# A minibinder interface on an SMI1/KNR4 family protein from Ottowia

The binder covers a surface of this Ottowia SMI1/KNR4 family protein where a helix gives way to a long loop, bringing together nonpolar side chains, exposed backbone and several arginines.

Target sequence: MTSPTLQSLIERLNQAPFILPNEQVIWAPRRATPEAIAQVENALGQPIAGALREFLLLRGGGGLKSLPLSGIDPLHPLARNRGSILGDTLHWRAHGMPGRYIAIQRDAADQAPLCLDAQGGSEPPVIRWASGQAQPVASGFIDFYAASLEPVFRQAGI

The 86-residue minibinder meets this surface with its first and third helices.

Starting sequence: DDDDEELLEDLKENFRELFNAFLKRFADDFSDEERKLLEEAFDDFLEELEKAFDDRDDDDNFWFFAYYFSSKLQSFLRNFLPRIRR

Backbone model:
């Protein structure tokens, strides 16, 4: 099988809530812009690269309700609310997370965020920061997202 | 206010995309009459969104509208399928 595109994953995901009654898809109200992403990059001191950048431009944030991803609101890119990339990342930096990591899902139990390793090159890997350690999750955002969505796609028969 | 109008249109576009994904999956199963009913129901959904947006409290943030109306749309469309297939 060839690797999926992010757009193809999103198109499949949008069908799931009409097949699976316990699933919901909730996209951010607005898509990020290159200018808004740049402001967040400057505030964090880290690049937002790879397929995560594409995801922010296509959808802004959100997604599957059981796996909502942090986003960037182009009208308030530096907002520090839960669910914003800046807010979630700064929260974890205040709790000891190294500055190289960018939070993309603030854990529901507030224990182990899912992050990009911004220093991992042009397609940054995904890690989970837990108990003072970076635990590898995926070699890149698309692989992470496809793997995370696979159980839902299997259940829905899509 | 210009930001608000733009946000409302972005929300409507996102919901149109979800509605179009539903149609892409299921439209071949509908009669012309059923399609008309579905389009009318979606128009009613958009009117409800606009009214709630215009009536919003200062406390409401735009993610709250995204959560609430996404859930309503998805529930509405799920329930529409059994009524059509009877």
């Amino acid at each position: 099988m060839t690797s999926p595109t992010l757009q193809s994953l999103i198109e499949r995901l949008n069908q799931a809530p009409f097949i699976l009654p316990n699933e919901q898809v909730i996209w951010a109200p607005r898509r990020a812009t290159p200018e808004a992403i740049a402001q967040v990059e400057n505030a964090l001191g880290q690049p937002i690269a790879g397929a995560l950048r594409e995801f922010l431009l296509l959808r802004g944030g959100g997604g599957l309700k059981s796996l909502p991803l942090s986003g960037i609101d182009p009208l308030h890119p530096l907002a520090r609310n839960r669910g914003s990339i800046l807010g979630d990342t700064l929260h974890w930096r205040a709790h000891g997370m190294p500055g190289r990591y960018i939070a993309i899902q603030r854990d529901a139990a507030d224990q182990a965020p899912l992050c990009l390793d911004a220093q991992g090159g042009s397609e940054p890997p995904v890690i989970r920061w837990a108990s003072g350690q970076a635990q590898p999750v995926a070699s890149g955002f698309i692989d992470f997202y496809a793997a995370s969505l696979e159980p839902v796609f299997r259940q829905a028969g899509i | 206010d210009d930001d608000d109008e733009e946000l409302l249109e972005d929300l409507k576009e996102n919901f149109r995309e979800l509605f179009n994904a539903f149609l892409k999956r299921f439209a071949d199963d509908f009669s012309d009459e059923e399609r008309k009913l579905l389009e009318e129901a979606f128009d009613d959904f958009l009117e409800e969104l606009e009214k709630a947006f215009d009536d919003r409290d200062d406390d409401d943030n735009f993610w709250f509208f995204a959560y609430y109306f996404s859930s309503k749309l998805q529930s509405f469309l799920r329930n529409f399928l059994p009524r059509i297939r009877r």

Each mutant is compared with the reference, the best design up to that point. All structures and outcomes are computed predictions, and none is a laboratory measurement.

## The target loop and neighbouring arginines

The W63V form of the binder is predicted to grip the target less tightly. In the reference, W63 on helix 3 lies against target W27, A28, P29 and G62, whereas the mutant cannot be placed reliably. Valine is probably too small to cover so broad a patch.

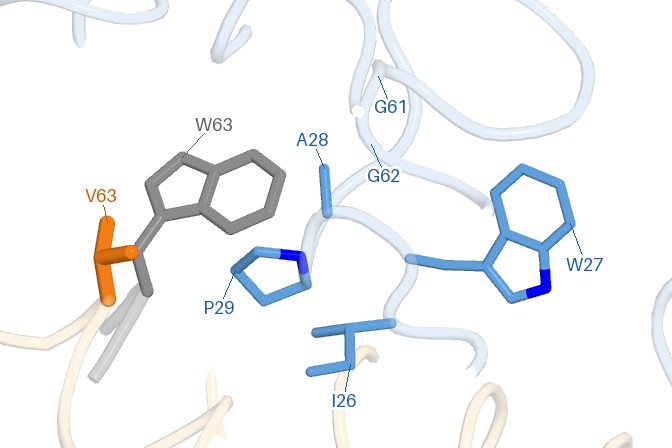
W63V beside target W27, A28, P29 and G62, with the old side chain gray, the new one orange and target residues blue. Only one of the repeated predictions is pictured each time, with dashes for its possible hydrogen bonds; the text follows the consensus of the predictions, so the two can differ.

Should the binder carry W63V+S70L, its affinity is expected to fall. Binder S70 normally rests on target I26, a plausible partner for leucine, but again no dependable binding mode emerges. The added nonpolar bulk apparently cannot make up for the tryptophan.

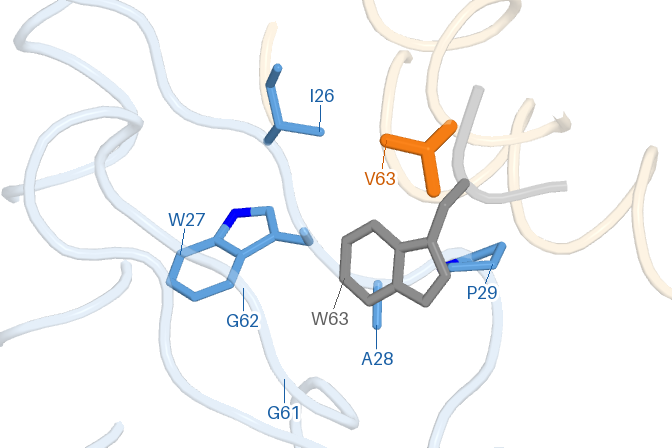
W63V with target I26, W27, A28 and P29.

When helix 1 is altered by E13Y, the modelled grip stays about as it was. Glutamate only grazes target R31, and tyrosine grazes both R31 and R59. Elsewhere, binder F62 gains contact with target D73, while binder N14 loses its hydrogen bond to target R31. The starting design remains the reference.

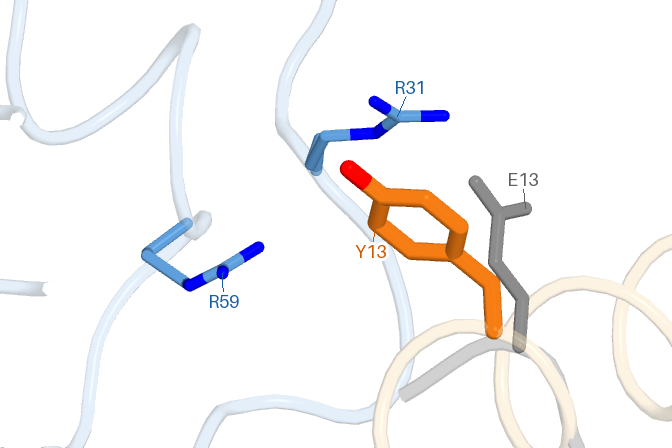
E13Y near target R31 and R59.

## The target helix and adjoining loop

The computed effect of R25V+F62V is improved engagement, and this mutant becomes the reference. On helix 1, R25 contacts target I19, and its replacement meets target Q15 as well. On helix 3, V62 retains the contact with target P29. A compact, uncharged side chain may fit the target helix better, although neither mutation is tested alone.

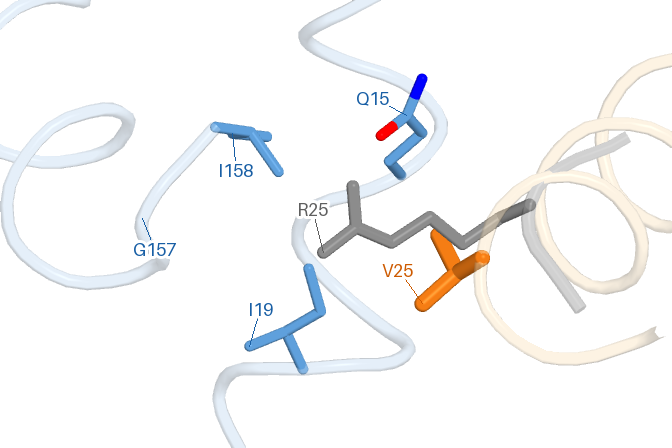
R25V beside target Q15 and I19.

The A21H+F22I form is predicted to hold the target far less tightly. Binder A21 sits against target N14 and Q15, and binder F22 against target F18, but the mutant's placement is uncertain. Histidine may crowd the target helix, isoleucine may forfeit aromatic packing, or both.

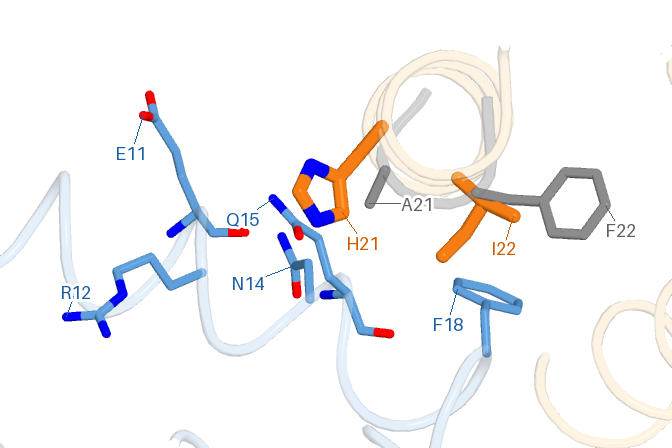
A21H+F22I laid onto the earlier design's pose, with target N14, Q15 and F18.

With E17F+L18K on helix 1, affinity is expected to drop. Binder E17 gives up salt bridges to target R31 and R59, and phenylalanine instead lies among target I10, E11, N14, W27 and R59. Binder L18 contacts target N14 and V25, whereas lysine meets target F18 and hydrogen-bonds to the target V25 backbone, a bond that binder Q74 loses. The new contacts seem not to repay those surrendered.

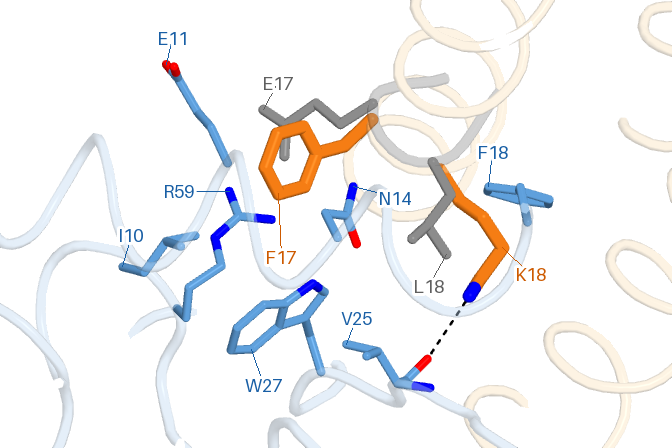
E17F+L18K among target N14, F18, V25, W27 and R59.

Altering helix 3 by A66M+S70A loosens the modelled grip. Binder A66 fits against target P29, while methionine only brushes target I26, W27 and P29. Position 70 makes marginal contact in either form. Binder L7 also loses target P29, which suggests that methionine disturbs a close fit, though its effect is not isolated.

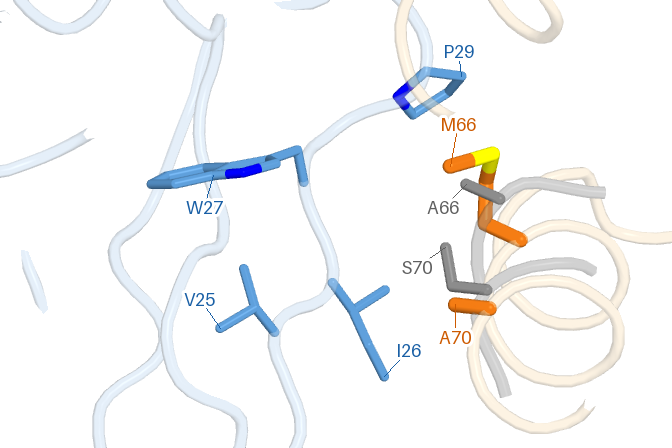
A66M+S70A alongside target V25, I26, W27 and P29.

The predicted effect of N14S+E17R is reduced engagement. Binder N14 hydrogen-bonds to the backbone of target A28, whereas serine bonds to target R59. Arginine at binder position 17 replaces the salt bridges with a positive charge close to that same R59. Repulsion and the lost backbone bond could both contribute.

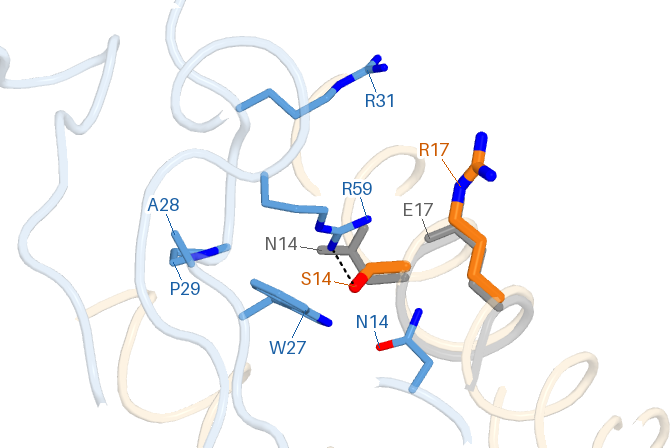
N14S+E17R near target A28, R31 and R59.

The binder with L18K alone is predicted to grip far less tightly. Leucine nestles against target N14 and V25, and the mutant has no reliable placement, perhaps because burying a charge here is costly. The milder loss with E17F+L18K suggests that phenylalanine partly cushions the lysine.

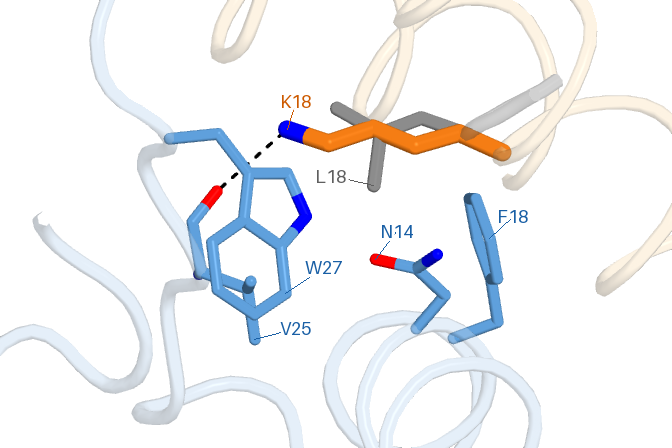
L18K with target N14, F18, V25 and W27.

## The backbone around target F18

Should helix 3 carry R78N, computed affinity falls. Arginine hydrogen-bonds to the backbone of target P17 and E23 and leans on target P21, while asparagine merely skims target P17 and F18. Binder Q74 takes over those backbone partners but releases target F18 and V25. Asparagine is probably too short for this position.

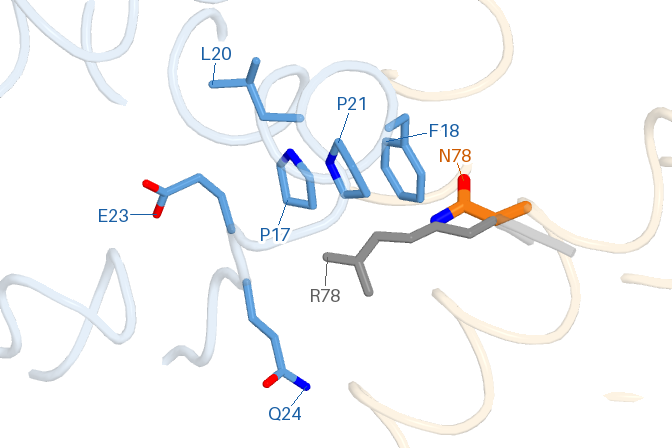
R78N near target P17, F18, P21 and E23.

Changing helix 1 by F26H tightens the predicted grip, and the mutation is carried forward. Phenylalanine lies against target F18, whereas histidine hydrogen-bonds to its backbone. Binder Y67 also gains contact with target K65. A polar ring may suit the end of the target helix, where backbone groups often lack partners.

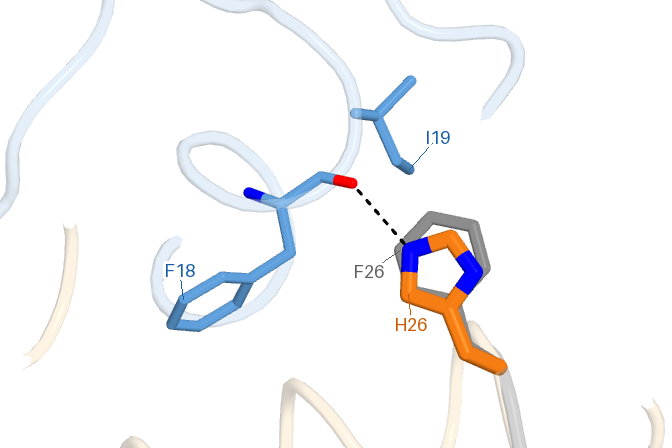
F26H beside target F18 and I19.

The modelled effect of D3A+F22V is greatly reduced engagement. Both helix 1 positions keep their partners, target L75 and F18 respectively. Binder L81 and I84 now also reach target F18, and binder L18 loses target V25. These shifts do not readily explain so large a loss.

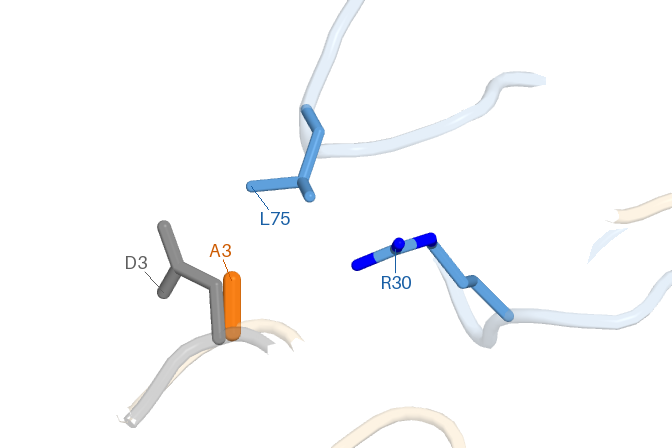
D3A near target R30 and L75.

## The basic patch and its surroundings

The E17D+S71T form is predicted to grip more tightly and becomes the reference. On helix 1, aspartate preserves the salt bridge to target R59. On helix 3, serine's hydrogen bond to target Q24 dwindles to a glancing contact with threonine. The shorter acid might pair with less loss of flexibility, but the contacts show no clear gain, and either mutation could be responsible.

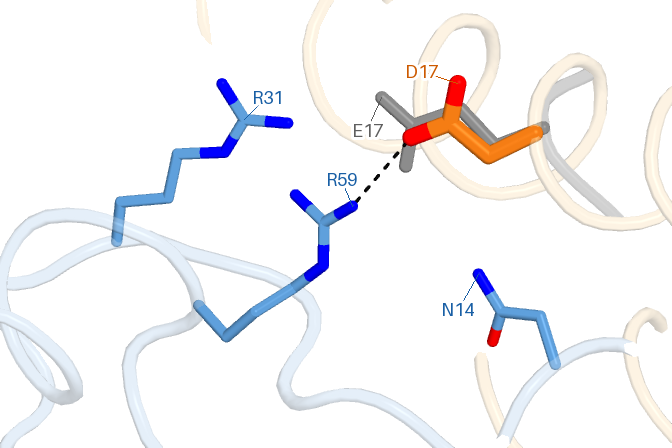
E17D with target N14, R31 and R59.

If the binder carries L7F, its affinity is expected to hold roughly steady, so the reference stands. Both side chains rest on target P29 and R30. Binder V62 gains contact with target R30 as binder L11 loses target P29, suggesting that the ring merely redistributes packing.

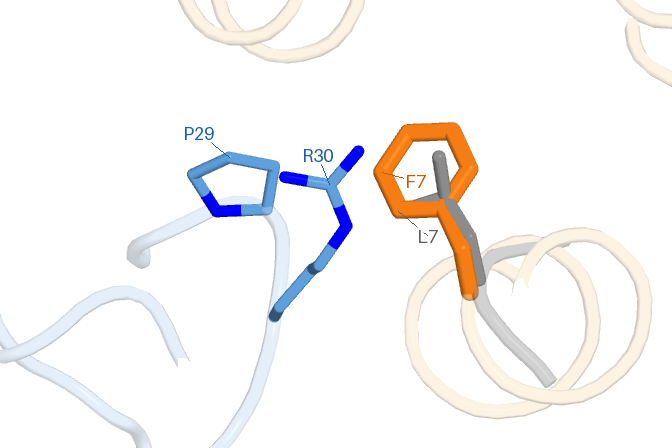
L7F beside target P29 and R30.

Altering the binder by E13F leaves its computed grip much the same, and the mutation is not kept. In this reference, E13 both lies against target R31 and forms a salt bridge with it, and phenylalanine keeps only the packing. Binder N14 also loses its bond to R31, but new salt bridges from binder E6 and D10 to target R30 may compensate.

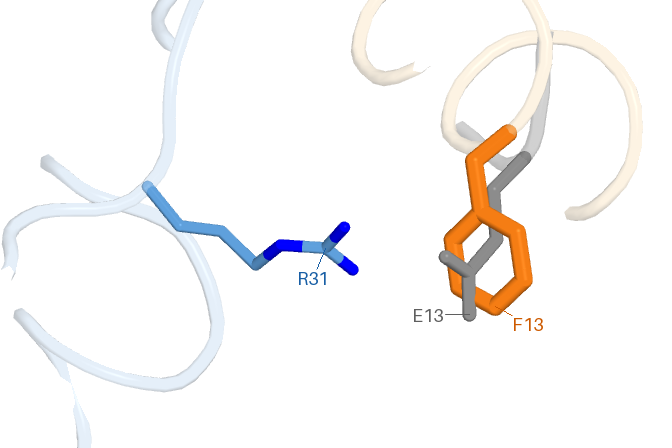
E13F beside target R31.

Predicted engagement with D3A alone is comparable to that of the reference, which is retained. Near the start of helix 1, aspartate touches target L75, while alanine has no persistent partner. This peripheral contact appears dispensable.

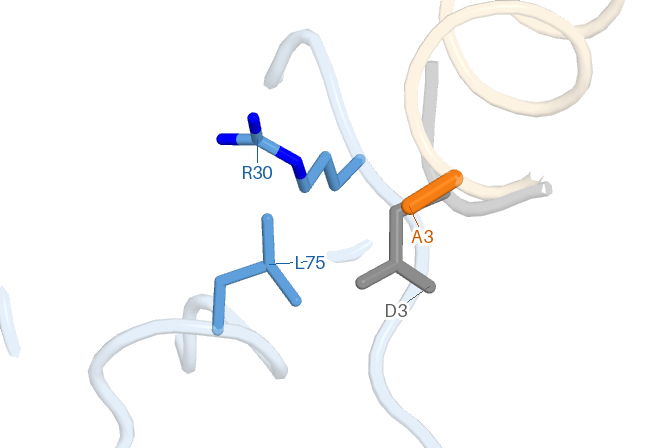
D3A with target R30 and L75.

The D3A+F22V form of this same reference is predicted to grip far less tightly. Binder position 3 exchanges target L75 for a faint contact with target R30, and V22 still meets target F18. Because D3A alone changes little, F22V is the likely cause. Valine seemingly touches target F18 without supplying what an aromatic ring does.

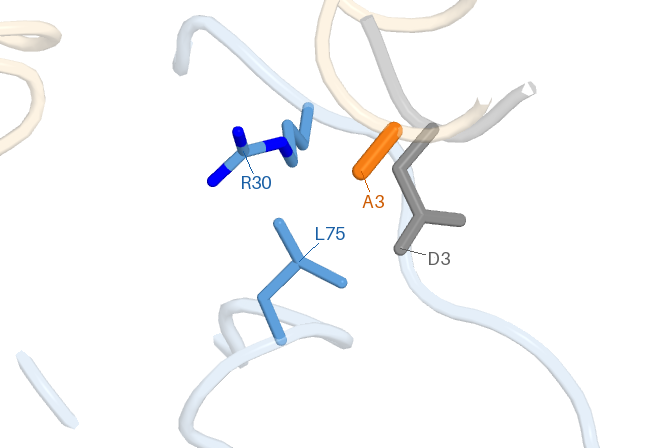
D3A shown near target R30 and L75.

## The interface as a whole

The best design carries E17D+R25V+F26H+F62V+S71T. It is predicted to bind far better than the starting design, and its interface is modelled with confidence.

Final sequence: DDDDEELLEDLKENFRDLFNAFLKVHADDFSDEERKLLEEAFDDFLEELEKAFDDRDDDDNVWFFAYYFSTKLQSFLRNFLPRIRR

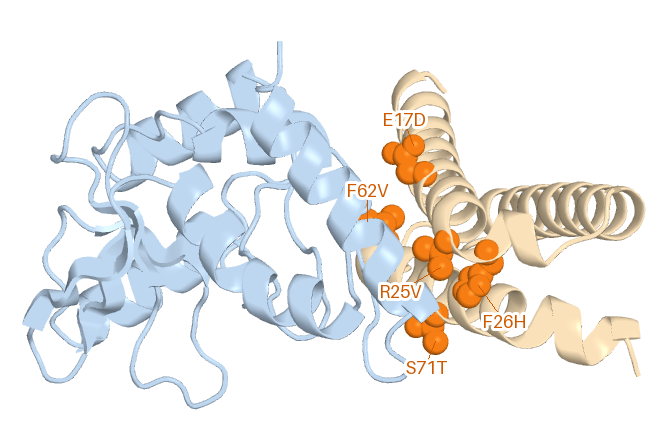
The final complex, with the target pale blue, the binder pale orange and side chains that differ from the start as orange spheres.

The predictions favor close packing around two target residues, F18 and P29. Around target F18, they prefer an aromatic F22 and a nonpolar L18 on the binder. Over target P29, they prefer the broad ring of binder W63. Alanines at binder positions 21 and 66 and valines at 25 and 62 accompany the better designs, although that evidence comes from paired mutations.

Among polar contacts, the favored designs reach target backbone through binder N14, H26, Q74 and R78, with the most direct support for histidine at 26 and the long arginine at 78. They also keep an acid at binder position 17, facing target R59. Binder positions 3, 7 and 13 tolerate the replacements tried, without benefit. The predictions argue against shrinking binder residues 22, 63 or 78, against lysine at 18 and, less certainly, against positive charge at 17 or added bulk at 21 and 66.